The target was archaeal large ribosomal subunit protein eL31: MERVYVIPLRDVKRVPRTIRSPKAIRIVREFMQRHMKSDDIVIDSAVNEKIWERGIQKVPPKIKVKATKEEDGSVLVTLVE

The starting antibody Fv, numbered sequentially along each chain: VH: EVQLQESGPSLVKPSQTLSLTCSVTGDSITSRGWSWIRKFPGNKLEYMGYIFSDGHTGYHPSLKSRISITRDTSKNQYYLQLNSVTTEDTATYYCASILGDVWGAGTTVTVSS VL: DIVLTQSPATLSVTPGDSVSLSCRASQSVSRQLHWYQQKSHESPRLLIKYASKLESGIPSRFSGSGSGTDFTLSINSVETEDFGMYFCQQRYYDHFTFGGGTKLEIK

Predicted starting complex, target first:
Amino acid sequence: MERVYVIPLRDVKRVPRTIRSPKAIRIVREFMQRHMKSDDIVIDSAVNEKIWERGIQKVPPKIKVKATKEEDGSVLVTLVE
Amino acid sequence: EVQLQESGPSLVKPSQTLSLTCSVTGDSITSRGWSWIRKFPGNKLEYMGYIFSDGHTGYHPSLKSRISITRDTSKNQYYLQLNSVTTEDTATYYCASILGDVWGAGTTVTVSS
Amino acid sequence: DIVLTQSPATLSVTPGDSVSLSCRASQSVSRQLHWYQQKSHESPRLLIKYASKLESGIPSRFSGSGSGTDFTLSINSVETEDFGMYFCQQRYYDHFTFGGGTKLEIK
């Protein structure tokens, strides 16, 4: 099963700047866990690199990803744009 | 029952390419994601990379310039290729599922002149 | 990279003792922390997933706890088959990493 999501990341502004990129990764993971109903989320390096592209403090306001759920229940999260 | 078996050379010379095969039985290699992990002398484990059911790969950044993980769905096998090896690549190499619930027995590879 | 520091490096015990093994992450990995056992001449075996979920087929004397940066694997009443290496693993980022391991050995 494949789905495309645009995940808003603006809630990272509610935490100190020094932890915003880690918070964004957590937002993506928790979003996928809820929407794909799986605890087994594998976030591809391109997604992580996009979030960290401008350093730990400057997170993009949103990120577009593809979620692919495997037969073993794991979910691959890859960057669309 | 899913079983994984590594195969390949036990000795490789420095600067050569290490090539290993993982044969998967009891499941289709397109049903889930698979990985390569190695254990160095001294019991240090390193996650080398993975291949997902759709063929997407991800690699450890320290290996990214010289690692390749590929598969052959008709043989139900996936492969590790590690270019330009040095003695620091001496390790036991394991194939495993990404979630770590299934492992092969491991194959020891020594890199020596 | 997320560094996982395991302590102690070696733990010598008598069968029947209860023990705890520590894994500390350099930054939060939430609950994406897994524990493996590796006995001599064997491949790793998954024990605990997501900090506290026991893998199917693993004896109930094994348990896990923790979240964020501090994680514990507990073995209640160590049996002789439990001696070997124990590793923690994080899968929070695409750079999955393992701890340096704790050796559980017979006193």

Nothing was measured; all structures and effects on binding were predicted by a model.

## Step 1: light Y92->M

Light Y92, in CDR-L3, lay against target R29 and hydrogen-bonded to it through its backbone. With methionine, predicted binding was weaker, and tyrosine stayed. The variant could not be placed reliably; a flexible side chain may have supported the loop less well.

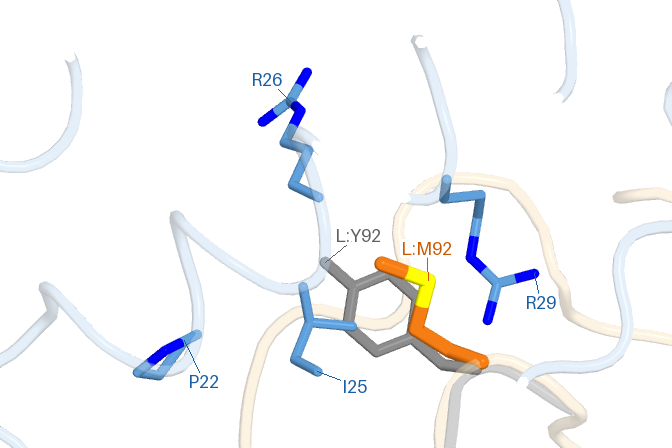
Light Y92->M overlaid on the earlier pose near target P22, I25, R26 and R29, with the old side chain gray, the new orange and target residues blue. Each close-up shows one of several predicted models, with close polar atoms joined by dashes; the text counts only contacts that most of the models share.

## Step 2: heavy Y50->I

Heavy Y50, in CDR-H2, hydrogen-bonded to target D44. Isoleucine reduced predicted binding and was dropped. Its position was uncertain, but it lacks the hydroxyl for that bond, a likely cause.

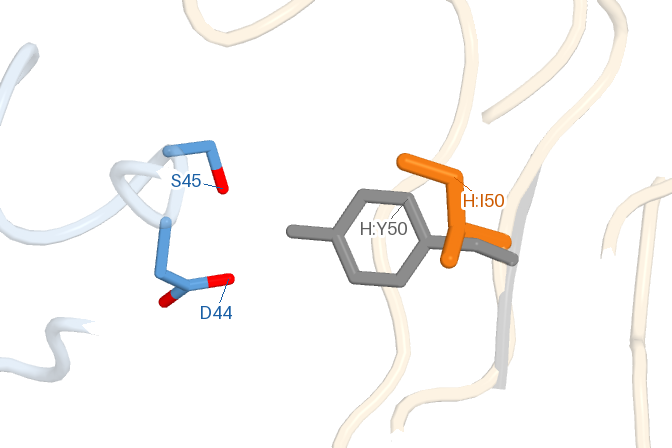
Heavy Y50->I overlaid on the earlier pose near target D44 and S45.

## Step 3: light Q27->Y

Light Q27, in CDR-L1, only grazed target P22. Tyrosine left predicted binding about unchanged and was not kept. No dependable structure emerged, though so peripheral a position probably contributed little.

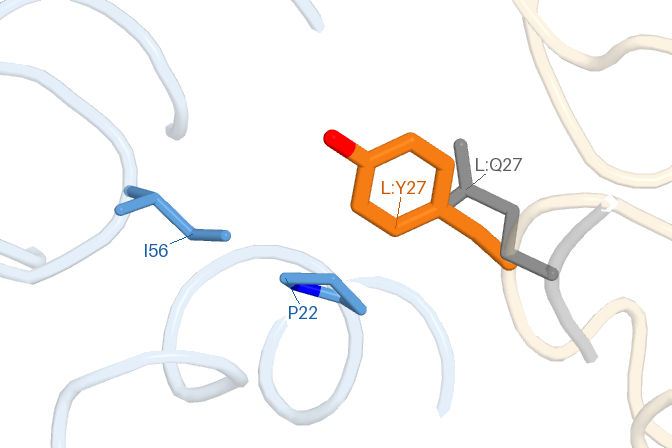
Light Q27->Y near target P22 and I56.

## Step 4: heavy H56->N

Heavy H56, in CDR-H2, hydrogen-bonded to target D44 and rested against D44, L76 and T78. Predicted affinity fell with asparagine, so histidine remained. The new contacts were unclear, but a small amide may not cover this patch as the ring did.

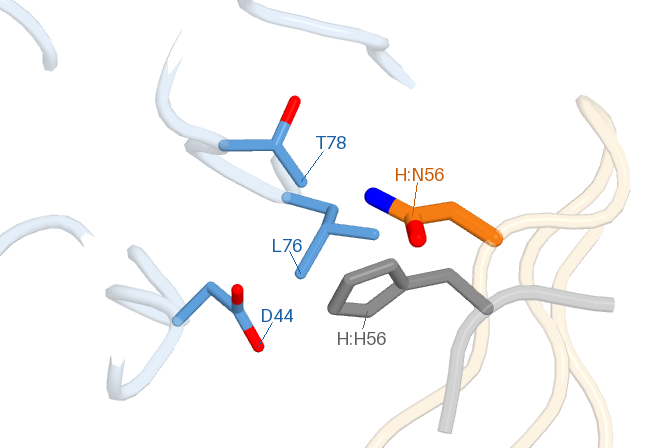
Heavy H56->N near target D44, L76 and T78.

## Step 5: light D94->T

Light D94, in CDR-L3, sat against target S45. The threonine variant was predicted to bind more tightly and became the best design so far. Threonine hydrogen-bonded to the backbone of target I43, while light Q32 lost its packing against target R29. Both the new bond and the removal of a negative charge near target D44 may have helped.

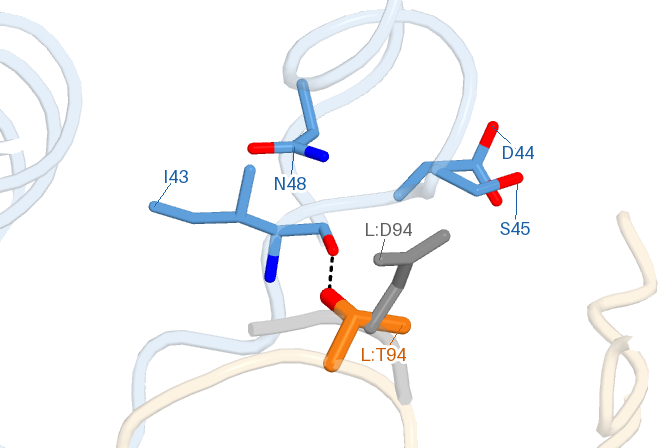
Light D94->T near target I43, D44, S45 and N48.

## Step 6: heavy R32->D

Heavy R32, in CDR-H1, leaned on target D72. Aspartate made predicted binding far weaker and was discarded. The complex was poorly defined, but an acid would probably be repelled by the target's E70, E71 and D72.

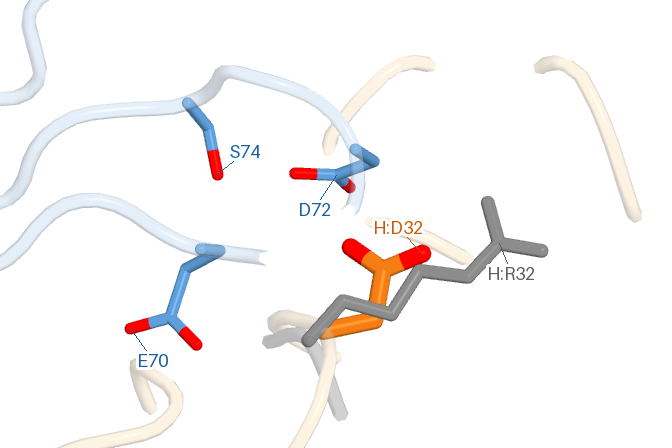
Heavy R32->D overlaid on the earlier pose near target E70, D72 and S74.

## Step 7: light S30->D

Light S30, in CDR-L1, had no consistent partner on the target. With aspartate, predicted affinity rose sharply, and the substitution was carried forward alongside light T94.

Aspartate formed a salt bridge with target R26, the likeliest source of the gain. Elsewhere, heavy R32 gained a salt bridge with target D72, and light Q32 and Y92 settled against target R29 and I25, respectively. Light Q32 and Y50 lost contacts with target D39, and light T94 lost its bond to target I43.

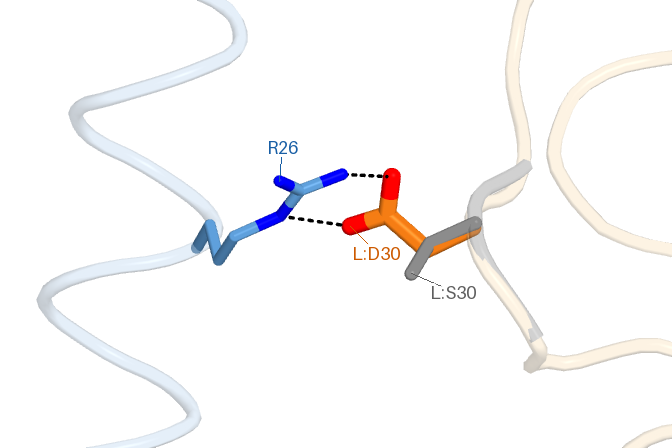
Light S30->D near target R26, with the old binder overlaid on the new pose.

## Step 8: light Y92->V

Light Y92 now touched target I25 and still bonded to target R29 through its backbone. Valine improved predicted binding and was kept. The backbone bond survived, and hydrogen bonds appeared from light Q32 to target R29 and from light T94 to target D44. A compact, branched residue may have steadied the loop where flexible methionine did not, although methionine was tried in an earlier design.

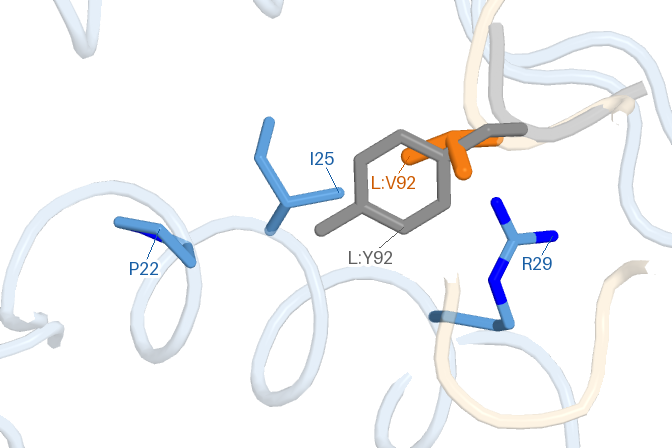
Light Y92->V near target P22, I25 and R29.

## Step 9: light R91->V

Light R91, in CDR-L3, by now only brushed target R29. The valine variant was far less likely to bind, by the model, and was dropped. It gave no trustworthy structure, and the slight original contact did not explain the loss.

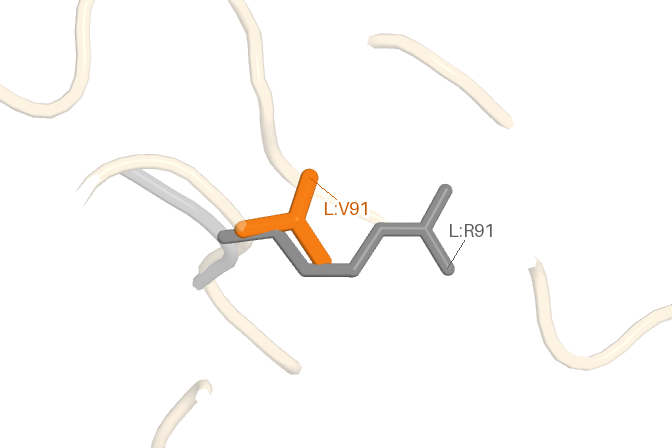
Light R91->V overlaid on the earlier pose, with no target residue close enough to draw.

## Step 10: light K53->T

Light K53, in CDR-L2, made no lasting contact with the target. Predicted binding was essentially unchanged with threonine, and lysine stayed. Threonine found no partner either, suggesting that the position lay outside the interface.

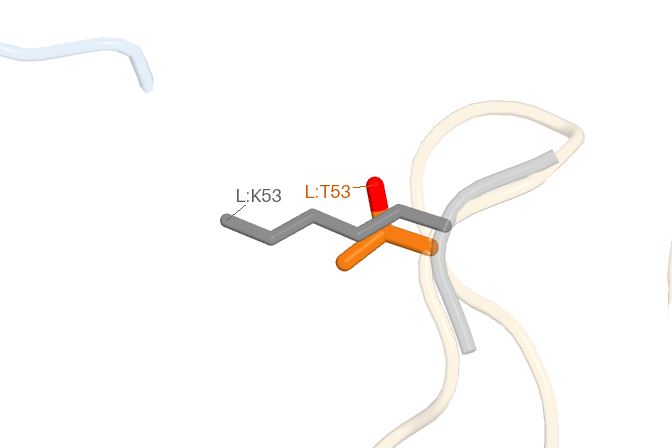
Light K53->T, with no target residue close enough to draw.

## Step 11: light Y93->F

Light Y93, in CDR-L3, nestled against target I43, S45 and N48. Phenylalanine greatly reduced predicted binding and was rejected. Its ring touched the same residues, so the contacts did not explain why losing the hydroxyl mattered.

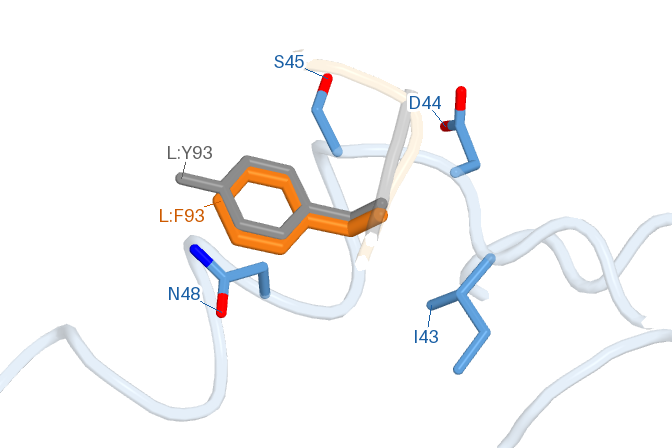
Light Y93->F near target I43, D44, S45 and N48.

## Step 12: heavy G33->D

Heavy G33, in CDR-H1, made only glancing contact with target E70. Predicted affinity fell steeply with aspartate, so glycine remained. The variant's placement was uncertain; an added side chain may have crowded the site while bringing like charges together.

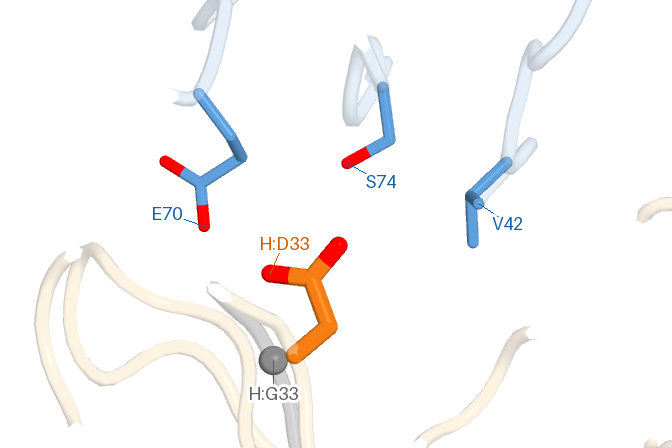
Heavy G33->D overlaid on the earlier pose near target V42, E70 and S74.

## Step 13: light S28->A

Light S28, in CDR-L1, just reached target R26. The alanine variant was predicted to bind about as tightly as the best design so far and was not adopted. Alanine made no consistent contact, and the serine hydroxyl had probably added little.

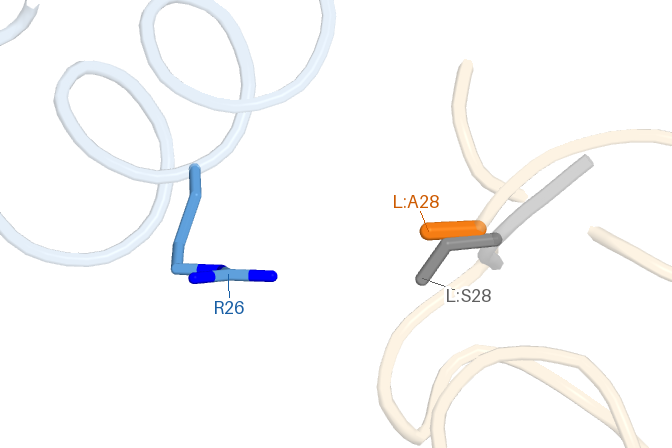
Light S28->A near target R26.

## Step 14: heavy R32->Q

Heavy R32 now formed a salt bridge with target D72. With glutamine, predicted binding was much weaker, and arginine was retained. No reliable structure resulted, but large losses with both a neutral and an acidic replacement suggested that the positive charge itself mattered.

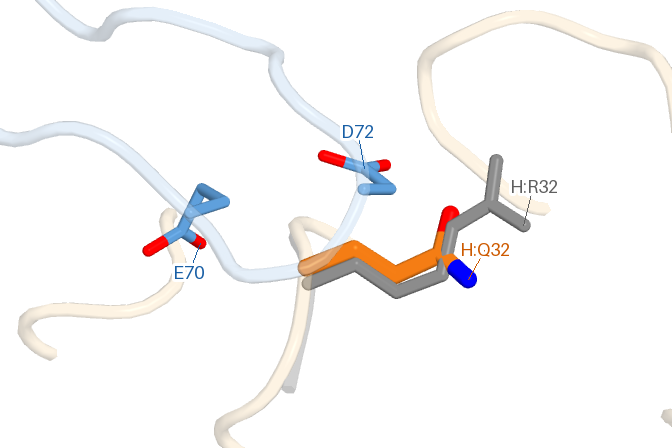
Heavy R32->Q overlaid on the earlier pose near target E70 and D72.

## Step 15: heavy F52->E

Heavy F52, in CDR-H2, covered target T68, E70 and L76. The glutamate variant was predicted to bind far more weakly and was set aside. Its contacts could not be assigned, but it probably gave up nonpolar packing and placed an acid beside target E70.

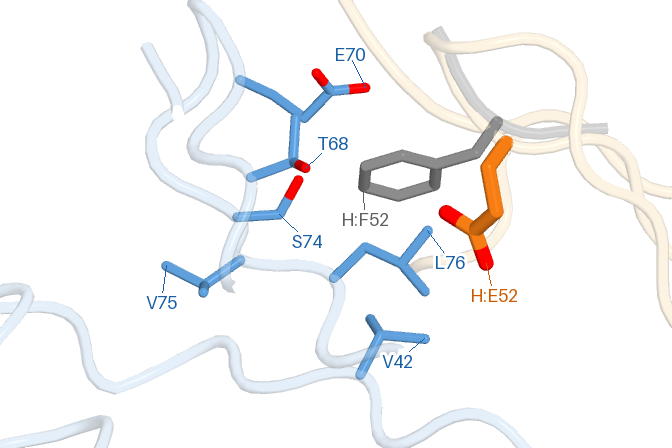
Heavy F52->E overlaid on the earlier pose near target V42, T68, E70, S74, V75 and L76.

## The resulting design

The best design overall carried light S30->D, Y92->V and D94->T, and was predicted to bind far more tightly than the starting Fv.

Its sequence: VH: EVQLQESGPSLVKPSQTLSLTCSVTGDSITSRGWSWIRKFPGNKLEYMGYIFSDGHTGYHPSLKSRISITRDTSKNQYYLQLNSVTTEDTATYYCASILGDVWGAGTTVTVSS VL: DIVLTQSPATLSVTPGDSVSLSCRASQSVDRQLHWYQQKSHESPRLLIKYASKLESGIPSRFSGSGSGTDFTLSINSVETEDFGMYFCQQRVYTHFTFGGGTKLEIK

Its interface was modelled with confidence. Light T94 again bonded to the backbone of target I43, and also to target D44 and the backbone of S45.

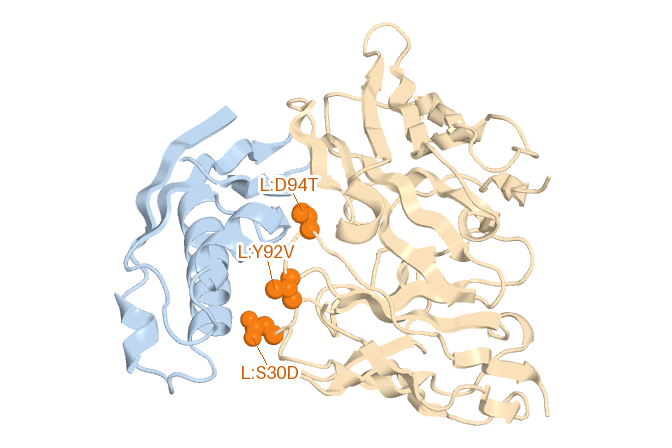
The final complex, with the target pale blue, the binder pale orange and the substituted side chains as orange spheres.

## What the predictions favored

The predictions favored complementary charges: an acid at light 30 facing target R26, and arginine at heavy 32 facing target D72. Along the target's strands and the adjoining loop, they favored the rings of CDR-H2, with heavy F52 over target T68, E70 and L76, and heavy Y50 and H56 hydrogen-bonding to target D44.

In CDR-L3, they preferred compact valine at light 92 and neutral, hydrogen-bonding threonine at light 94. Light R91 and Y93, including its hydroxyl, were worth preserving, although their contacts did not show why. The substitutions tried at light 27, 28 and 53 made little difference.

The predictions argued against acids at heavy 32, 33 and 52, near the target's acidic stretch from E70 to D72, and against glutamine at heavy 32, methionine at light 92, or giving up the rings of CDR-H2.